# Designing a minibinder against a polyketide cyclase

The target is a polyketide cyclase from a Paracoccaceae bacterium.

Target sequence: MPIEIQANVSAPVDKVWEYYTNPEHIVYWNFAADDWECTRAKSNLVPGGRFIYHMAAKDKSMGFDFEGAFTVIEANKHLAYKLDDDRNVQVLFCPQNNSKTAVKITFDPDSAHDDEFQRLGWQSILNNFKKYAEAKICD

Starting binder sequence: MKLDLSDEEAMALMKVLFRIAREEKNPEVVKAAKRIAKDNFDKFSEVMSFLGYGEQPVESLLRQLEERLEEIESQ

Computed backbone of the complex, before any changes:
Amino acid sequence: MPIEIQANVSAPVDKVWEYYTNPEHIVYWNFAADDWECTRAKSNLVPGGRFIYHMAAKDKSMGFDFEGAFTVIEANKHLAYKLDDDRNVQVLFCPQNNSKTAVKITFDPDSAHDDEFQRLGWQSILNNFKKYAEAKICD
Amino acid sequence: MKLDLSDEEAMALMKVLFRIAREEKNPEVVKAAKRIAKDNFDKFSEVMSFLGYGEQPVESLLRQLEERLEEIESQ
Repeated sequence: MPIEIQANVSAPVDKVWEYYTNPEHIVYWNFAADDWECTRAKSNLVPGGRFIYHMAAKDKSMGFDFEGAFTVIEANKHLAYKLDDDRNVQVLFCPQNNSKTAVKITFDPDSAHDDEFQRLGWQSILNNFKKYAEAKICD
Repeated sequence: MKLDLSDEEAMALMKVLFRIAREEKNPEVVKAAKRIAKDNFDKFSEVMSFLGYGEQPVESLLRQLEERLEEIESQ
């Protein structure tokens, strides 16, 4: 069953979309734990376009590419993609007003692992995004 | 060969396999690392699941090991 997570981001929807989809921003928030980082991000933001995010442990012990392809791109509203391990992800951008956006993510869990464990990991990444976006809007 | 690994043992072994992909010069060691990663794919994917990356870390490890073997054999 798909897992749902959410964050309320104190930023306008067009900025939330930009920070979520632009690889120059993605490297600063796309990690689940503080001892990991995203060191490189590339994407072709069109339907069928691919993305590649390089994930690495800060101690350099491990590094791998997190890859997929976009399936739906509706600017400022709806982003969907399929991961290379065949899991679907949908991201909805819901303006609450002109300065606040709810970001709702629904994703397929992998079948071998506890759903709550996976939810916490994905929510941690989304929380990092919220923190980044709110700090960036204050620049 | 599938190994009966604790979570801690699986994580430690993954770090060794990533190091082999990065630095190993003996092709027989790289081939063995690939076999271990394939045979223990589910356990390795399980211990990486807390990061939210599913099976992609282990798929990437396998690709890196294959690339390393090709690099060694092309010398």

All structures and binding outcomes described here come from computation, and none has been measured.

## 1. Q64I

What happens when Q64I puts a hydrophobic side chain in helix 3 of the binder?

Computed binding stays about the same, so the starting design remains the parent, on which the next step builds. The glutamine forms a hydrogen bond to the backbone of target G63. The isoleucine side chain cannot do this and finds no lasting partner, which suggests that the bond is dispensable or that shifts elsewhere make up for it.

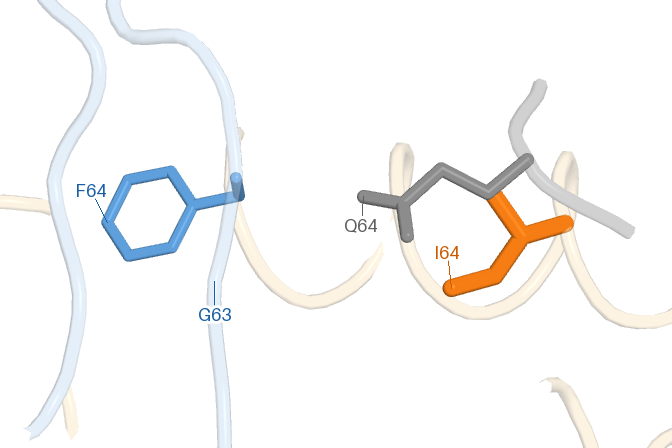
Q64I beside target G63 and F64, with the old side chain in gray, the new one in orange and target residues in blue. These views use one predicted model apiece and draw its polar contacts as dashes; the text goes by what most predictions agree on, which may be fewer bonds.

## 2. R22Y+E55M+P57M

How does the binder fare with R22Y+E55M+P57M, which places a tyrosine in helix 1 and two methionines in helix 3?

Predicted binding holds level, and the changes are dropped. Binder M57 reaches target W36 and M62 as well as F64, which the proline already touches. Binder M55 settles against target D110, while Y22 loses the arginine's faint contact with target K60 and S61. The wider hydrophobic contact brings no net gain in this combination.

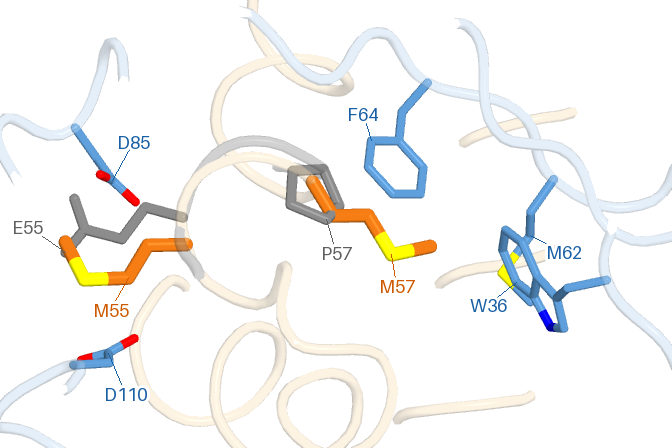
P57M and E55M with target W36, M62, F64, D85 and D110.

## 3. K15R+F50G+E55K

What does K15R+F50G+E55K do, with one change in each of helices 1, 2 and 3?

Computed binding goes up sharply, and this design becomes the parent. Like the lysine before it, binder R15 lies against target S61 and M62, but it adds a salt bridge to D59 and a hydrogen bond to S61. Binder K55 rests on target D85, putting a positive charge where a negative one sat near an aspartate. F50G removes a ring that only grazes target A32, F117 and G121.

Nearby, binder S49 moves from target H113 to Q118, binder Y53 gains target W36 and a backbone hydrogen bond to R87, and binder G52 loses its bond to target W122. Better charge matching and a resettled helix 2 are both plausible causes, but no single change can take the credit.

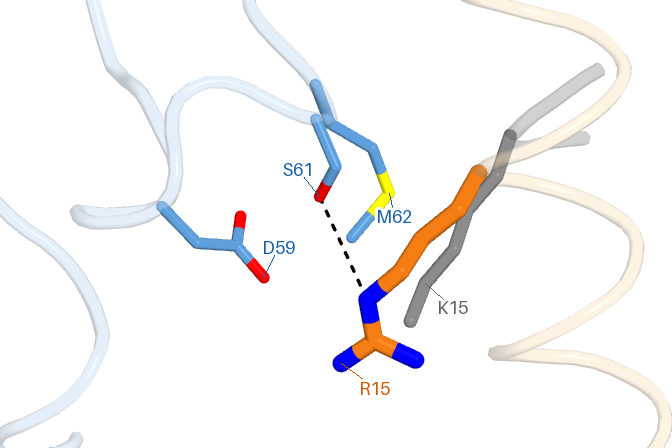
K15R with target D59, S61 and M62.

## 4. D42S+E46W+Q56H

Where does D42S+E46W+Q56H, spanning helices 2 and 3, take the design?

It is predicted to diminish binding, so the parent stays. Binder W46 lies against target H113 and F117 but lacks the earlier backbone hydrogen bond to H113, while S42 remains as peripheral as the aspartate.

Binder Q56 touches target F66 and D85 and hydrogen-bonds to the backbone of E67. Histidine keeps F66 and adds F64, but gives up the rest. Binder M48, S49 and Y53 also lose target F64, Q118 and F66, respectively. This general loosening may explain the decline, though its source is not isolated.

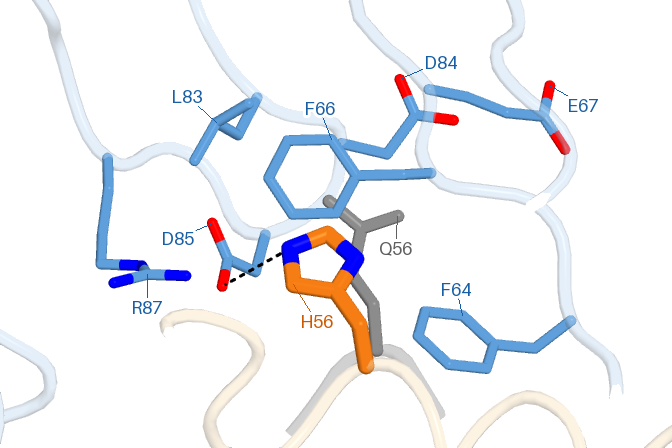
Q56H among target F64, F66, E67 and D85.

## 5. Y53M

What follows when Y53M replaces the aromatic ring in the loop between helices 2 and 3?

Expected affinity is essentially unchanged, and the parent keeps its tyrosine. Methionine fits against the same target cluster of W36, M55, F64 and F66, although the backbone hydrogen bond to target R87 disappears. A large, flexible hydrophobic side chain seems able to stand in for the ring.

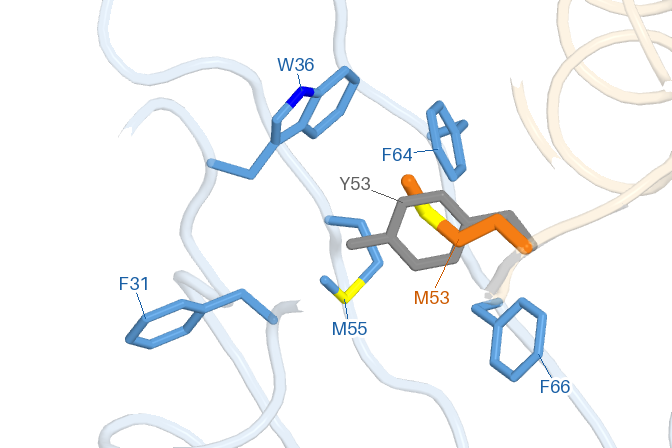
Y53M with target F31, W36, M55, F64 and F66.

## 6. M14G

How does the design respond to M14G, which removes a side chain from helix 1?

Computed binding goes down steeply, and the change is discarded. Binder M14 only brushes target M62, so little direct contact is at stake. Yet with glycine here, binder M48 in helix 2 loses target W36 and F64, and binder S49 loses target Q118. The methionine probably supports the binder's own fold, whereas glycine can leave a cavity and tends to destabilize a helix.

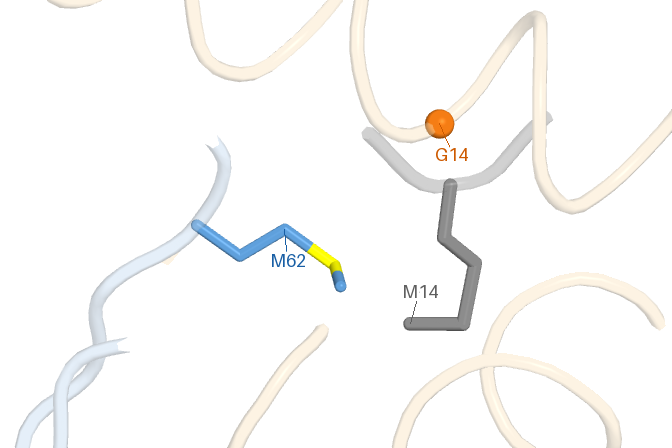
M14G beside target M62.

## 7. V47L

Does V47L, which adds one carbon to a side chain in helix 2, make a difference?

Predicted binding hardly moves, and valine stays. Both side chains merely skim target F117, and the other contacts are undisturbed. The position appears to tolerate this modest growth without profiting from it.

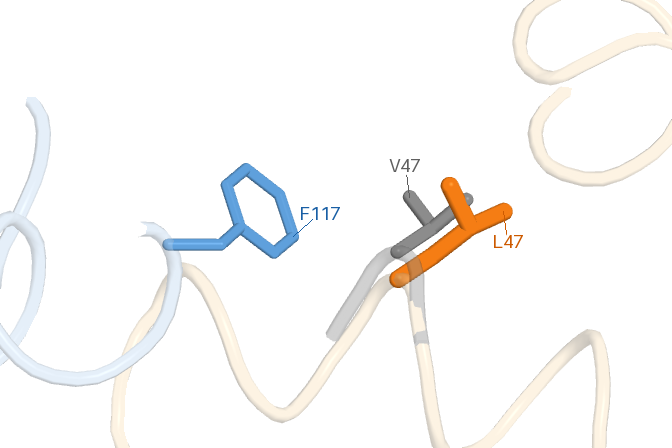
V47L beside target F117.

## 8. S45N

What about S45N, which exchanges one small polar residue for another in helix 2?

This change is expected to reduce affinity and is not kept. Binder N45 makes a backbone hydrogen bond to target H113, which the parent's serine scarcely reaches. Binder S49 shifts from target Q118 back to H113, and binder G52 regains its bond to target W122. Meanwhile, binder M48 and L51 lose target F64 and A32, respectively. The new hydrogen bonds seem to come at the price of more useful packing.

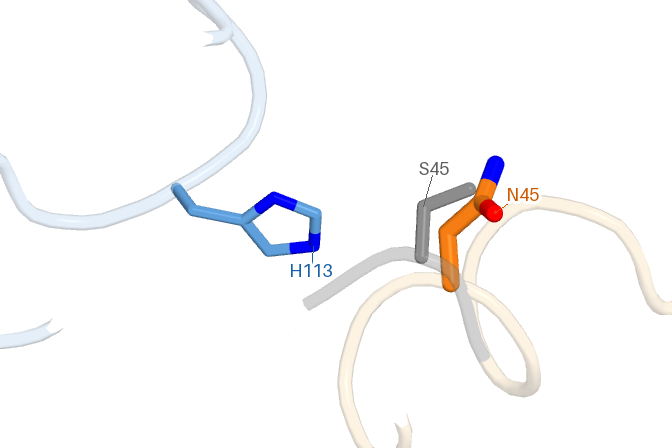
S45N beside target H113.

## 9. E59R

What is the effect of reversing a charge in helix 3 with E59R?

The change is predicted to boost binding, and it joins the parent. The glutamate has no stable partner on the target. Arginine hydrogen-bonds to the backbone of target D84 and lies along D85. A long, positive hydrogen-bond donor plausibly suits this acidic loop, which would tend to repel a glutamate.

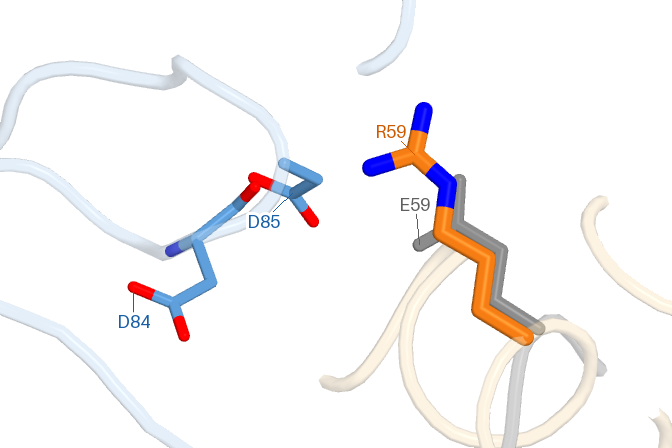
E59R with target D84 and D85.

## 10. D42L+R59K+S60D

How does D42L+R59K+S60D, with one change in helix 2 and two in helix 3, compare with the parent?

Computed binding goes down, and all three changes are dropped. Binder K59 keeps the positive charge but loses the hydrogen bond and only grazes target D84 and D85. Binder D60 still touches target F64 and gains a bond to the backbone of D65, but its negative charge now sits close to that aspartate's own. Binder L42 has no persistent target contact. Either the lost arginine contacts or the repulsion could account for the result.

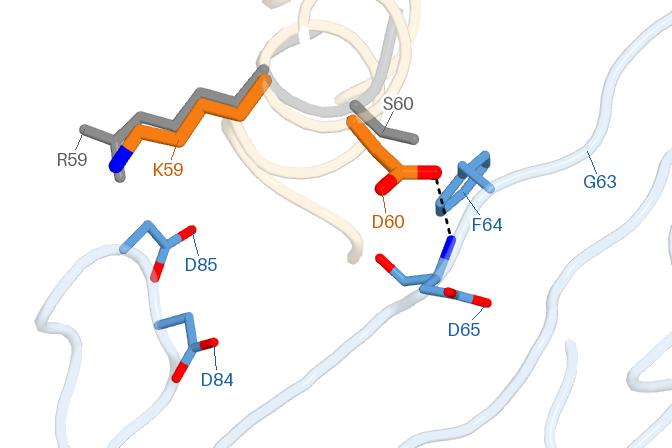
S60D and R59K with target F64, D65, D84 and D85.

## 11. R63K

What comes of R63K, an arginine-to-lysine swap farther along helix 3?

Expected affinity stays where it is, and so does the parent. Neither side chain holds a lasting contact with the target, which probably explains why the two are interchangeable here.

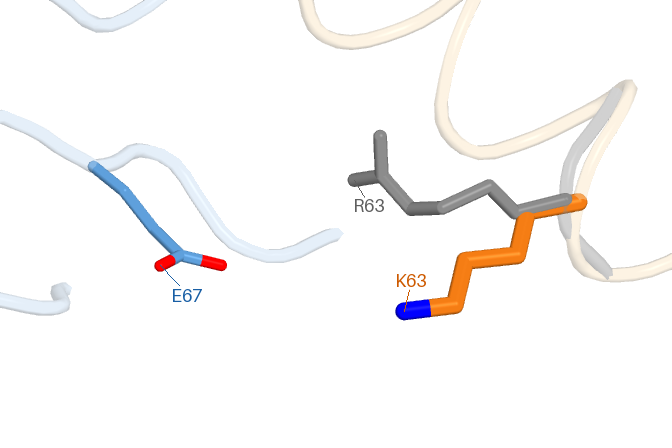
R63K with target E67.

## 12. E46H

How does the binder take to E46H in helix 2?

This change is expected to enhance affinity and is carried forward. The glutamate leans on target H113, whereas histidine sits against D114 and F117. Its ring offers a flat surface to the phenylalanine, and the change removes a negative charge near the aspartate. Both effects may help. Tryptophan also reaches F117 in step 4, but the accompanying changes obscure its own effect.

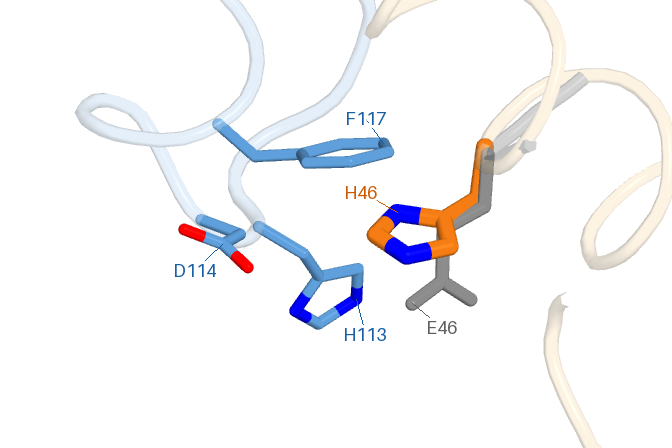
E46H with target H113, D114 and F117.

## 13. R15L+H46F+Y53A

What happens when R15L+H46F+Y53A puts nonpolar residues in helix 1, helix 2 and the following loop?

Computed binding goes down by a wide margin, and the parent is retained. Binder A53 keeps target F64 and the backbone bond to R87, but is too short to reach W36, M55 and F66. Binder L15 holds target M62 without S61, and binder F46 holds target F117 without D114. Binder M11 also slips off target M62.

Since methionine covers the hydrophobic cluster in step 5 at no apparent cost, lost bulk at position 53 is a likely contributor, though the other changes may share the blame.

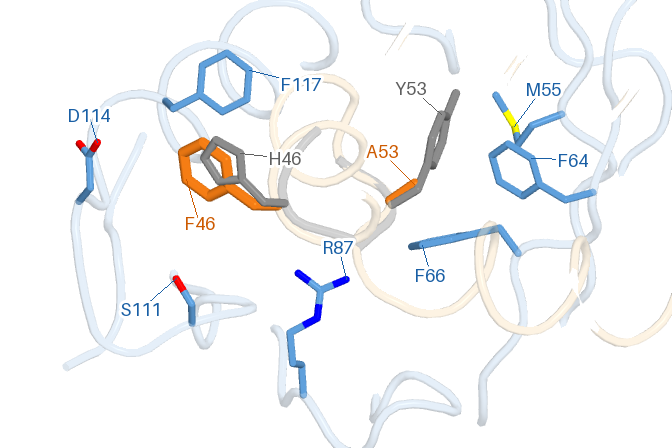
Y53A and H46F with target M55, F64, F66, R87, D114 and F117.

## 14. R15K+S49T+K55R

What do the conservative swaps of R15K+S49T+K55R, one in each helix, add up to?

Together they are predicted to diminish binding, and none is kept. Binder K15 forms a salt bridge to target D59, which R15 no longer shows in the current parent. Binder T49 touches target H113 as well as Q118. Binder K55 by now has a salt bridge to target D110, and R55 preserves it while adding a backbone hydrogen bond to D85. These contacts look favorable and do not explain the decline.

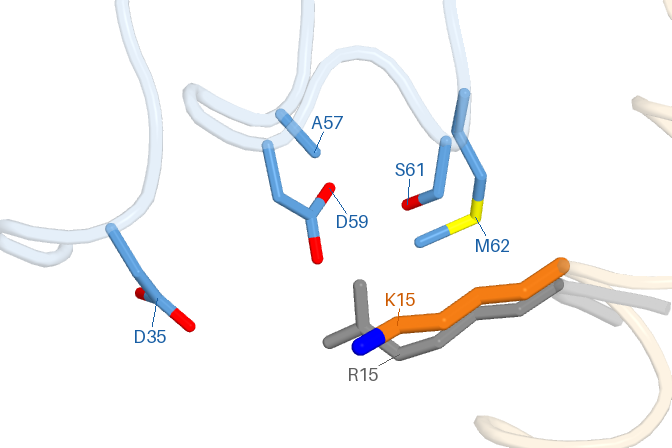
R15K with target D59, S61 and M62.

## 15. V47F

What does an aromatic ring bring to helix 2 in V47F?

Computed binding goes down, so valine stays. Binder F47 still makes only glancing contact with target F117, and binder H46 gains target H113, so the contacts offer no clear cause. Given that leucine is tolerated, the larger, stiffer ring may be hard for the binder itself to accommodate.

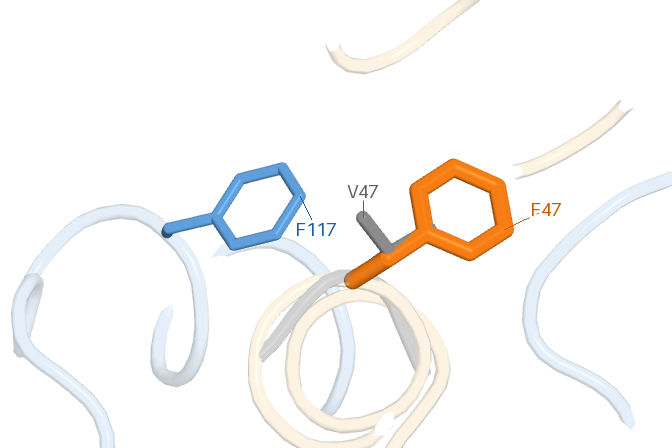
V47F beside target F117.

## 16. K55Y

How does K55Y, which trades a charge for a ring in helix 3, turn out?

It is expected to reduce affinity, and the parent keeps its lysine. The tyrosine rests against target D85 but cannot form the salt bridge to D110. New backbone hydrogen bonds from binder H46 and G52 to target H113 and R87, respectively, apparently do not compensate. Positive charge seems useful here, although step 14 shows that keeping it does not guarantee the outcome.

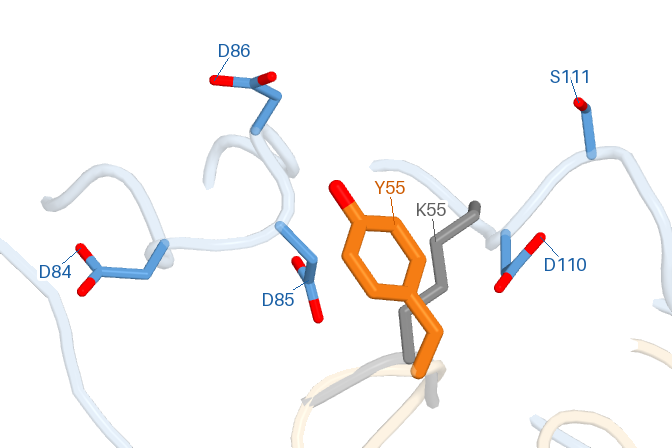
K55Y with target D84, D85, D86 and D110.

## What this target wants from a binder

The best design is the parent from step 12, which carries K15R+E46H+F50G+E55K+E59R. Its computed binding is far above that of the starting design, and its interface is predicted with confidence.

Final binder sequence: MKLDLSDEEAMALMRVLFRIAREEKNPEVVKAAKRIAKDNFDKFSHVMSGLGYGKQPVRSLLRQLEERLEEIESQ

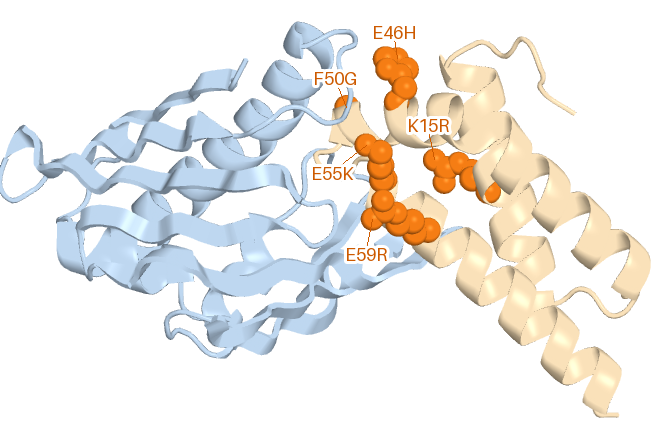
The final complex, with the target in pale blue, the binder in pale orange and side chains that differ from the start as orange spheres.

The predictions favor broad coverage of the target's hydrophobic strand residues. Binder position 53 calls for a large side chain, tyrosine or methionine, against target W36, M55, F64 and F66, with binder M48, L51 and P57 covering parts of the same surface. Binder Q56 adds a hydrogen bond to the backbone of target E67. In helix 1, binder M11, R15 and F18 gather around target M62, and M14 appears to be needed for structural support.

Around that core, the predictions favor long, positive side chains facing the target's acidic loops: arginine at binder position 59 for D84 and D85, and lysine at 55 for D110. At binder position 46, they prefer histidine, set against target D114 and F117, to glutamate. Binder R15 and G50 arrive with K55 in the largest predicted gain, but their separate contributions are unknown.

The predictions disfavor glycine at binder position 14, asparagine at 45, phenylalanine at 47 and tyrosine at 55. Less certainly, because they come with other changes, alanine at 53 and an acidic residue at 60, next to target D65, also look worth avoiding. Added hydrogen bonds alone are a poor guide, and the favored designs keep binder M48 against target F64 and binder S49 against target Q118 while matching the charges nearby.